Designing a minibinder against an Actinomycetes permease

The target is a permease from Actinomycetes, possibly a single domain of it: MSLIEVVPGQVELVVRGVGSQAPSIRLFDWSRTDEFEVVFAVEAVDDGLRARIGAVTVSAWDGAGYLTEFLDGLARDFRGWDGERSWVNNELVVAATFGSGGHVYLSWTLRADVFSSGWECTVTTVIDAGEELTTVAADVQEFFRQG

The starting binder is: MSALEEFIEKGEELMEELEKYVDDFTPRQKVRYNKLKETFERVKNGEIEFEELNQLGVYLRKLKRDEEFDEFGDALEEVIKAFREVMKEEMKKQ

Predicted structure:
Amino acid sequence: MSLIEVVPGQVELVVRGVGSQAPSIRLFDWSRTDEFEVVFAVEAVDDGLRARIGAVTVSAWDGAGYLTEFLDGLARDFRGWDGERSWVNNELVVAATFGSGGHVYLSWTLRADVFSSGWECTVTTVIDAGEELTTVAADVQEFFRQG
Amino acid sequence: MSALEEFIEKGEELMEELEKYVDDFTPRQKVRYNKLKETFERVKNGEIEFEELNQLGVYLRKLKRDEEFDEFGDALEEVIKAFREVMKEEMKKQ
């Protein structure tokens, strides 16, 4: 499930998997650095793990570089798909597989520096296809609509 | 010269400037150098998809803002200018 939360001065998004102690992904600190790019922070939390990338940098001129189109596509395919679909950015990779029972496995990979030997980690949030994934997609769209 | 050919040329010039300092690089800096060189070679050989090209350009802008790369600012600026022209041409094809 996901929650858009308004904190004075900014919007944050939390995507959380099912169950107590479920892993979570937080998107926050959205800003436009210039006419060509947008920056936001991502934090991944799981048992024994807390990782943060302070600047996920996304091109602003094509619009298609945002997660919104990727997640909207996944939500529309609520009956499922074969294999893995992914959205790839230097600092953040989101991969999705469709499992039995309508469970969508969203794997969020944080990469500190893709062109060096920087650390990386992966946290998986399990989201039910249909209304839950549609809500996640809509909340991500709202997060990127700040500009 | 096409926008892509200009980008490749400026990328090669950037890599030549970086190469002058490779002996002084830390291990992490050497990994970055080698990966950038490999990526530019893939661009030259037509082995790169649009999204990967876009991510390379975004990364180069990040490097230009990094104080560690201040010495390479002029070369980075030229590559970034050429990158913007490539992206403008690609968007027109939509």

Every structure and outcome here is a computed prediction rather than an experimental measurement.

Problem 1. Is the binder double swap V31I/T39I predicted to improve binding?

Solution. No, predicted binding worsens, and the starting design remains the incumbent. On helix 2, I31 still rests against target S116 and I39 against target F115. The extra bulk finds no new partner, though either swap could be responsible.

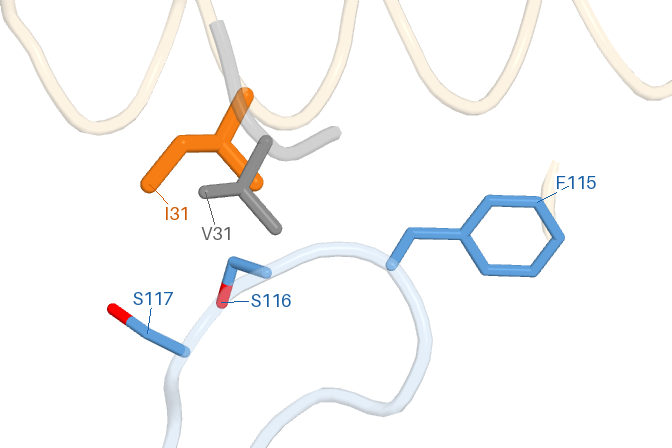
V31I beside target F115, S116 and S117, with the old side chain gray, the new one orange and target residues blue. These views use one predicted model apiece and draw its polar contacts as dashes; the text goes by what most predictions agree on, which may be fewer bonds.

Problem 2. What does N54L do to target engagement?

Solution. Engagement is predicted to be much weaker, so the swap is dropped. Binder N54, on helix 3, grazes target S59, W61 and D62, while leucine grazes only S59. Binder M87 gains contact with target F36. These small changes do not explain so large a loss.

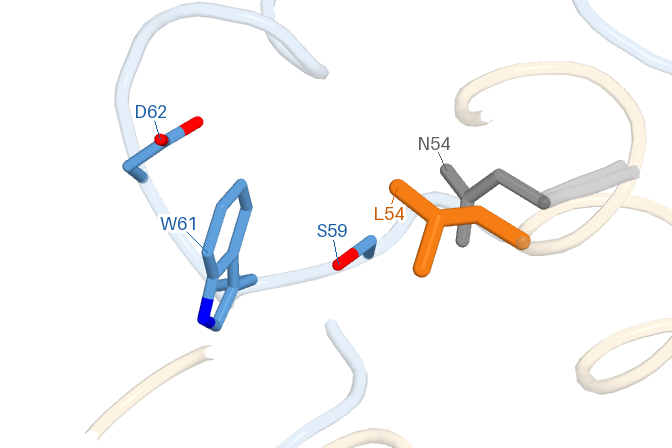
N54L with target S59, W61 and D62.

Problem 3. What happens to binding if we go with F83M?

Solution. Modelled binding gets far weaker, and the incumbent stays. Binder F83, on helix 4, lies against target W61, a contact that flexible methionine fails to hold. Binder K35 and T39 also lose contacts, suggesting that the ring helps seat the wider interface.

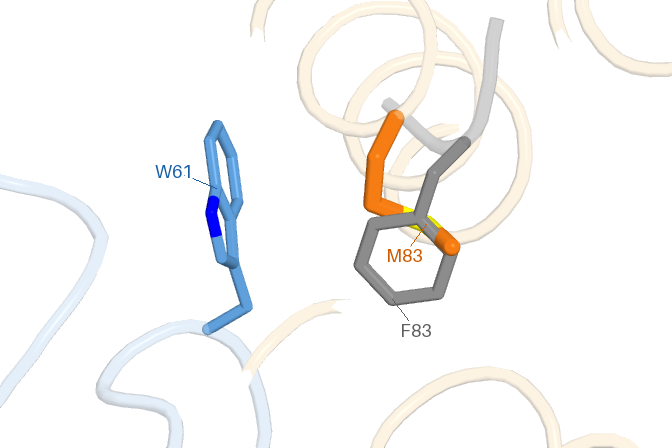
F83M with target W61.

Problem 4. Does binding go up, go down or stay flat after K62E/M87I?

Solution. Sharply down in the prediction, so both swaps are discarded. In the incumbent, K62 forms a salt bridge with target E91, and M87 leans on target W61. The variant cannot be placed reliably. Repulsion between glutamates is plausible, but its effect cannot be separated from that of M87I.

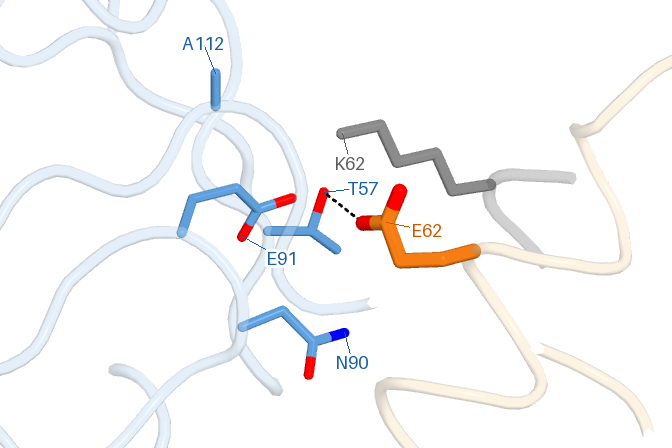
K62E with target T57, N90, E91 and A112.

Problem 5. Would R28I/L36M/Y59F/R65Q be expected to raise or lower binding?

Solution. It is expected to lower it greatly, and the incumbent stands. Binder R28 skims the target's S116–G118 loop, and L36 meets target F115. Y59F removes the hydroxyl that hydrogen-bonds to target D113, while R65Q removes the charge that pairs with target E37. Those losses may matter, but with four swaps and no dependable pose, the cause stays open.

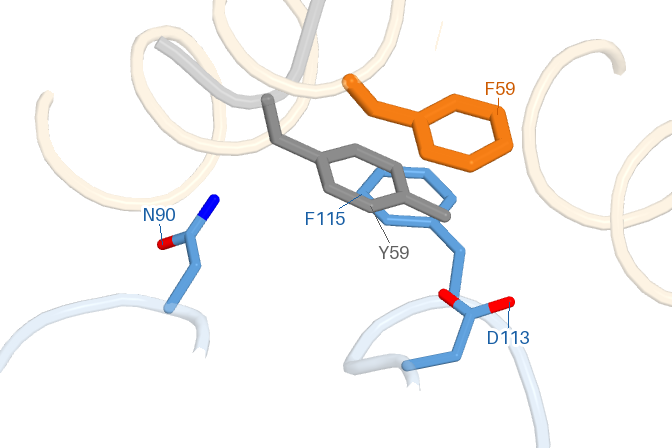
Y59F with target N90, D113 and F115.

Problem 6. Does F50Y/R84Y improve predicted binding?

Solution. No, the prediction is roughly neutral, and neither swap is kept. Binder Y50 hydrogen-bonds to target D62, where phenylalanine had no lasting contact. Binder Y84 keeps arginine's contact with target F36 and adds W61. More contacts need not make a better design.

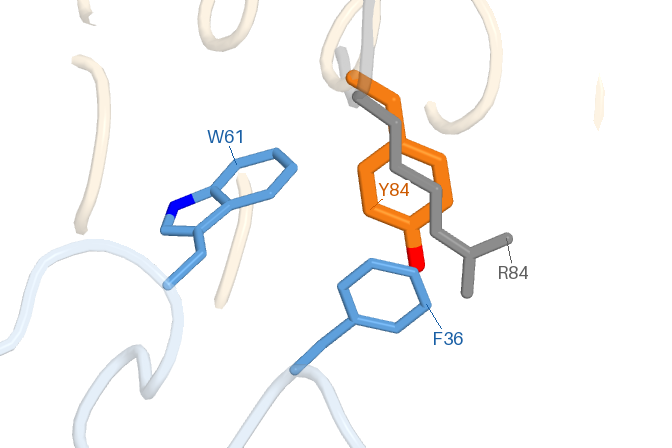
R84Y with target F36 and W61.

Problem 7. What is the consequence of K35Y/T39D for engagement?

Solution. Much weaker engagement is predicted, so the pair is dropped. Both original helix 2 residues touch target F115, and K35 also hydrogen-bonds to the backbone of target S116. The variant has no trustworthy pose. Tyrosine may crowd this loop, or charged aspartate may sit poorly against the nonpolar ring.

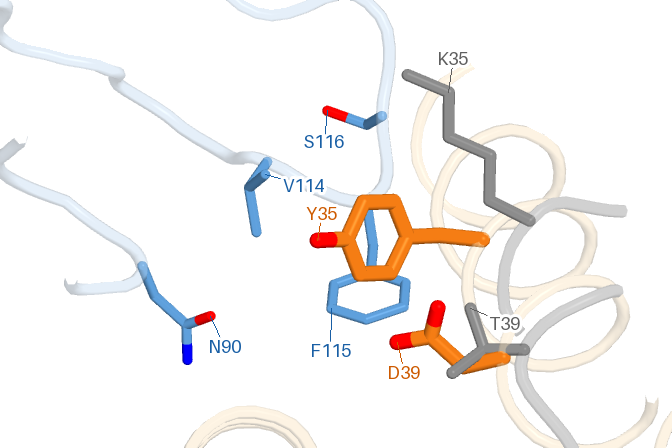
K35Y/T39D overlaid on the incumbent's pose, with target N90, V114, F115 and S116.

Problem 8. What happens to binding with R84H?

Solution. Predicted binding improves, making this the new incumbent. On helix 4, arginine touched target F36, whereas histidine meets both F36 and W61. A compact ring may suit this aromatic patch. Tyrosine reached the same pair without benefit when combined with F50Y, so those contacts alone are an incomplete explanation.

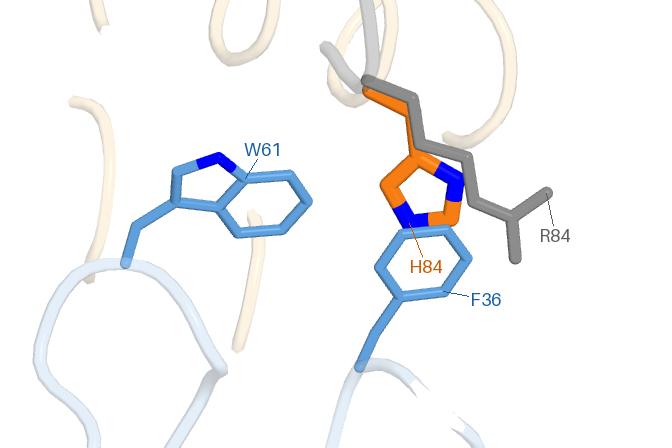
R84H with target F36 and W61.

Problem 9. Up, down or flat: where does binding go after E51D?

Solution. Flat, by prediction, and E51 stays. The shorter acid gives up a faint contact with target V88, while binder K88 picks up target W61. The original contact appears to contribute little.

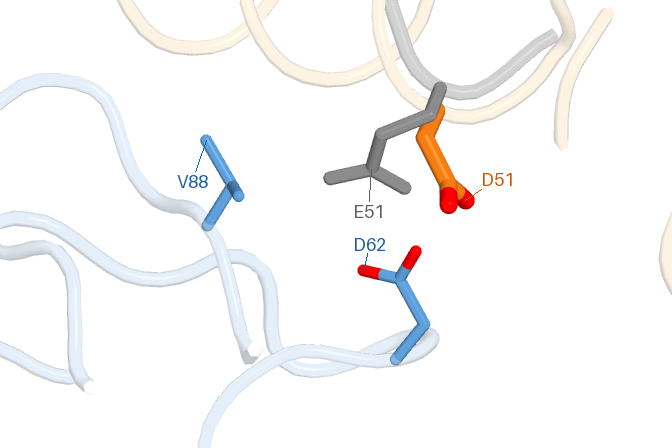
E51D with target D62 and V88.

Problem 10. Relative to the incumbent, would K62Y raise or lower binding?

Solution. It lowers predicted binding steeply and is rejected. Tyrosine loses the salt bridge to target E91 and finds no stable partner. Binder R32, K35 and T39 also lose contacts with target F115 or S116. Together with round 4, this suggests that a flexible, positive side chain suits this acidic neighborhood.

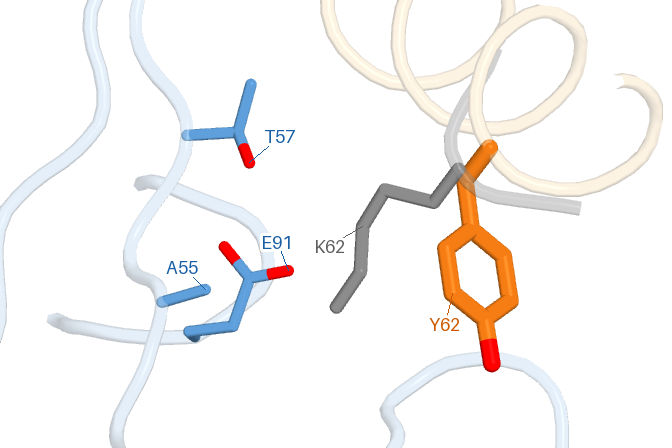
K62Y with target A55, T57 and E91.

Problem 11. Does L36V/R61A improve modelled binding?

Solution. No, it is modelled as far worse, and the incumbent holds. The shorter V36 no longer reaches target F115, and alanine cannot replace R61's salt bridges to target D34 and E37. The binder shifts, trading several contacts for others around target V114 and F115. Either truncation could have unseated it.

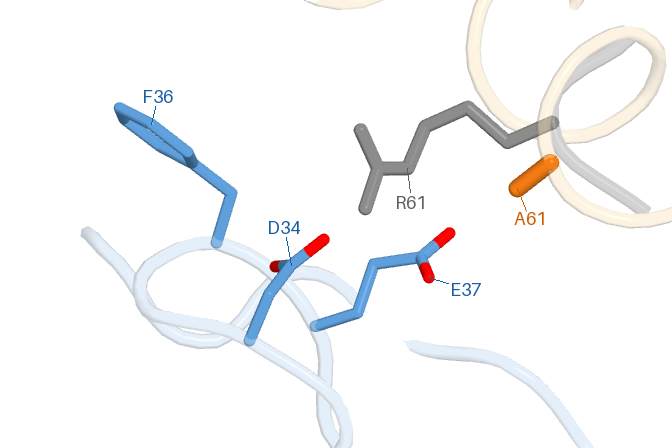
R61A with target D34, F36 and E37.

Problem 12. What would you predict for engagement after E90H?

Solution. Stronger engagement is predicted, and H90 joins the incumbent. Neither residue at this helix 4 position makes steady contact with the target, and a hydrogen bond from binder N54 to target S59 disappears. The contacts do not explain the gain.

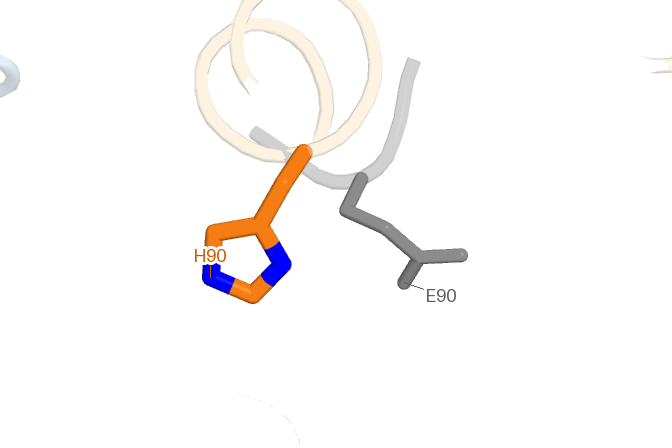
E90H, with no target residue near enough to draw.

Problem 13. What happens to binding if we choose F83L?

Solution. Computed binding gets much weaker, so F83 stays. In this incumbent the ring only brushes target W61, and leucine loses even that. Despite some new contacts elsewhere, binder K35 loses its hydrogen bonds to the target backbone at V114 and S116, and binder L36 leaves target F115. As with methionine, the distant changes suggest a supporting role for phenylalanine.

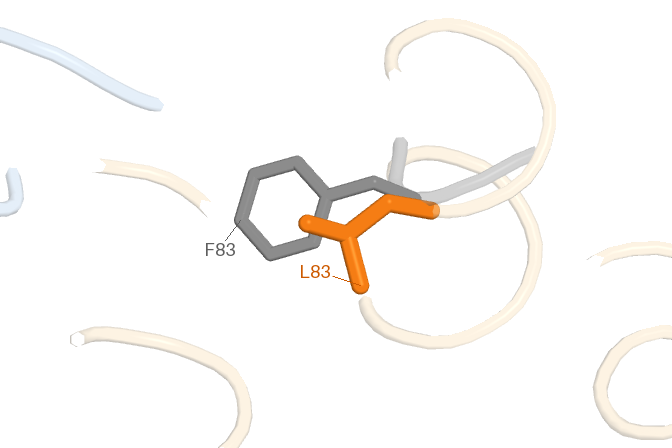
F83L, with the old binder overlaid on the new pose and no target residue near enough to draw.

Problem 14. Is binding up, down or flat after E51Q/V58F?

Solution. Up in the prediction, and both swaps carry forward. Binder Q51 skims target Y66 and V88 just as glutamate did. On helix 3, F58 keeps valine's contacts with target T57 and S59 and extends to target F36, E37 and V58. The larger ring plausibly covers more of this surface, though it is never tested alone.

Among other changes, binder M87 and K88 gain target F36, while K62 loses its salt bridge to target E91. That bridge therefore seems dispensable, and its loss may not be what hurt K62Y.

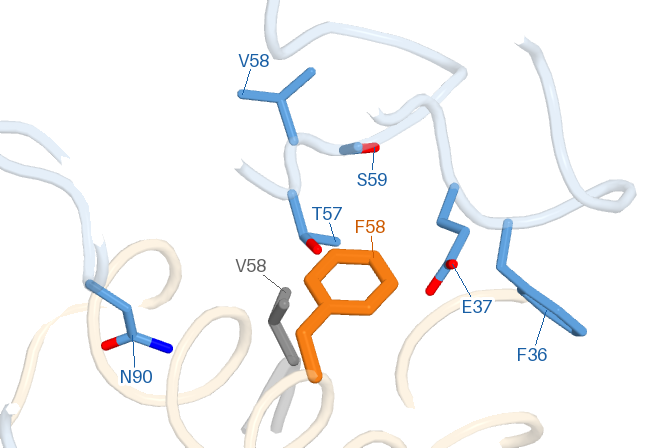
Binder V58F with target F36, E37, T57, V58, S59 and N90.

Problem 15. Would N54L/Q55N/K88R/M91H be expected to raise or lower binding?

Solution. It is expected to raise it, and all four swaps are kept. Binder L54 grazes target S59, as asparagine did. The shorter N55 stays against target N89 and N90, giving up some hydrogen bonds there and adding one to the backbone of target V88. Binder R88 keeps target F36 and adds W61 and a salt bridge to E35, chemistry that suits arginine's flat, charged tip. Binder H91 takes over methionine's contact with target W61.

No single swap can claim the gain. N54L was very costly alone, so its effect either depends on context or is outweighed here.

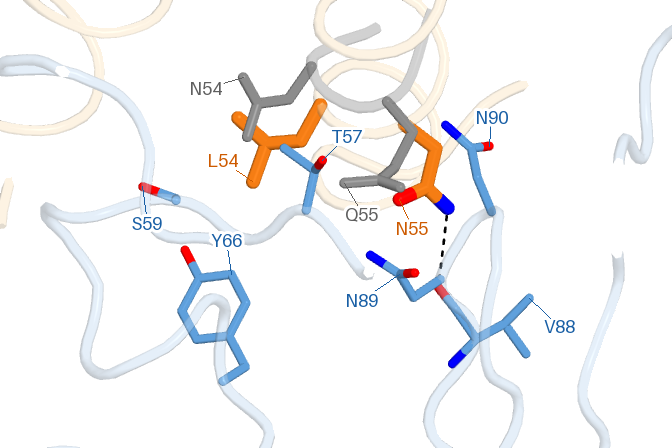
Q55N/N54L with target T57, S59, Y66, V88, N89 and N90.

The best design carries E51Q/N54L/Q55N/V58F/R84H/K88R/E90H/M91H. It is predicted to be far better than the start, with a confidently modelled interface.

Its sequence is: MSALEEFIEKGEELMEELEKYVDDFTPRQKVRYNKLKETFERVKNGEIEFQELLNLGFYLRKLKRDEEFDEFGDALEEVIKAFHEVMREHHKKQ

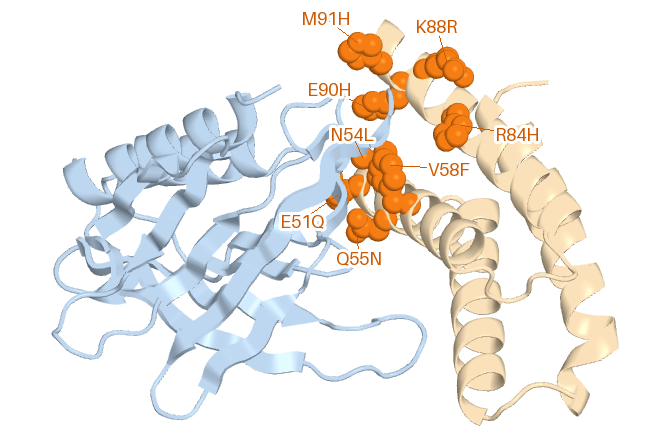
The final complex, with the target pale blue, the binder pale orange and side chains that differ from the start as orange spheres.

The predictions favor a binder that surrounds target F115 with side chains offering nonpolar surface, here K35, L36, L56 and Y59. Polar anchors hold the same loop: binder R32 and Y59 engage target D113, while R32 and K35 hydrogen-bond to the loop's backbone.

On helix 3, the favored design has an aromatic ring at 58, an amide at 55 beside target V88–N90, and positive R61 and R65 facing the acidic patch of target D34 and E37. On helix 4, H84, M87, R88 and H91 cover the aromatic pair of target F36 and W61, with R88 also pairing with target E35.

The predictions also favor keeping binder F83 and K62 and placing histidine at 90, although direct contacts explain these preferences poorly. They argue against aliphatic replacements at 83, tyrosine at 62 and N54L on its own. Less certainly, because the swaps came in groups, they disfavor acids at 39 or 62 and shorter side chains at 36 or 61.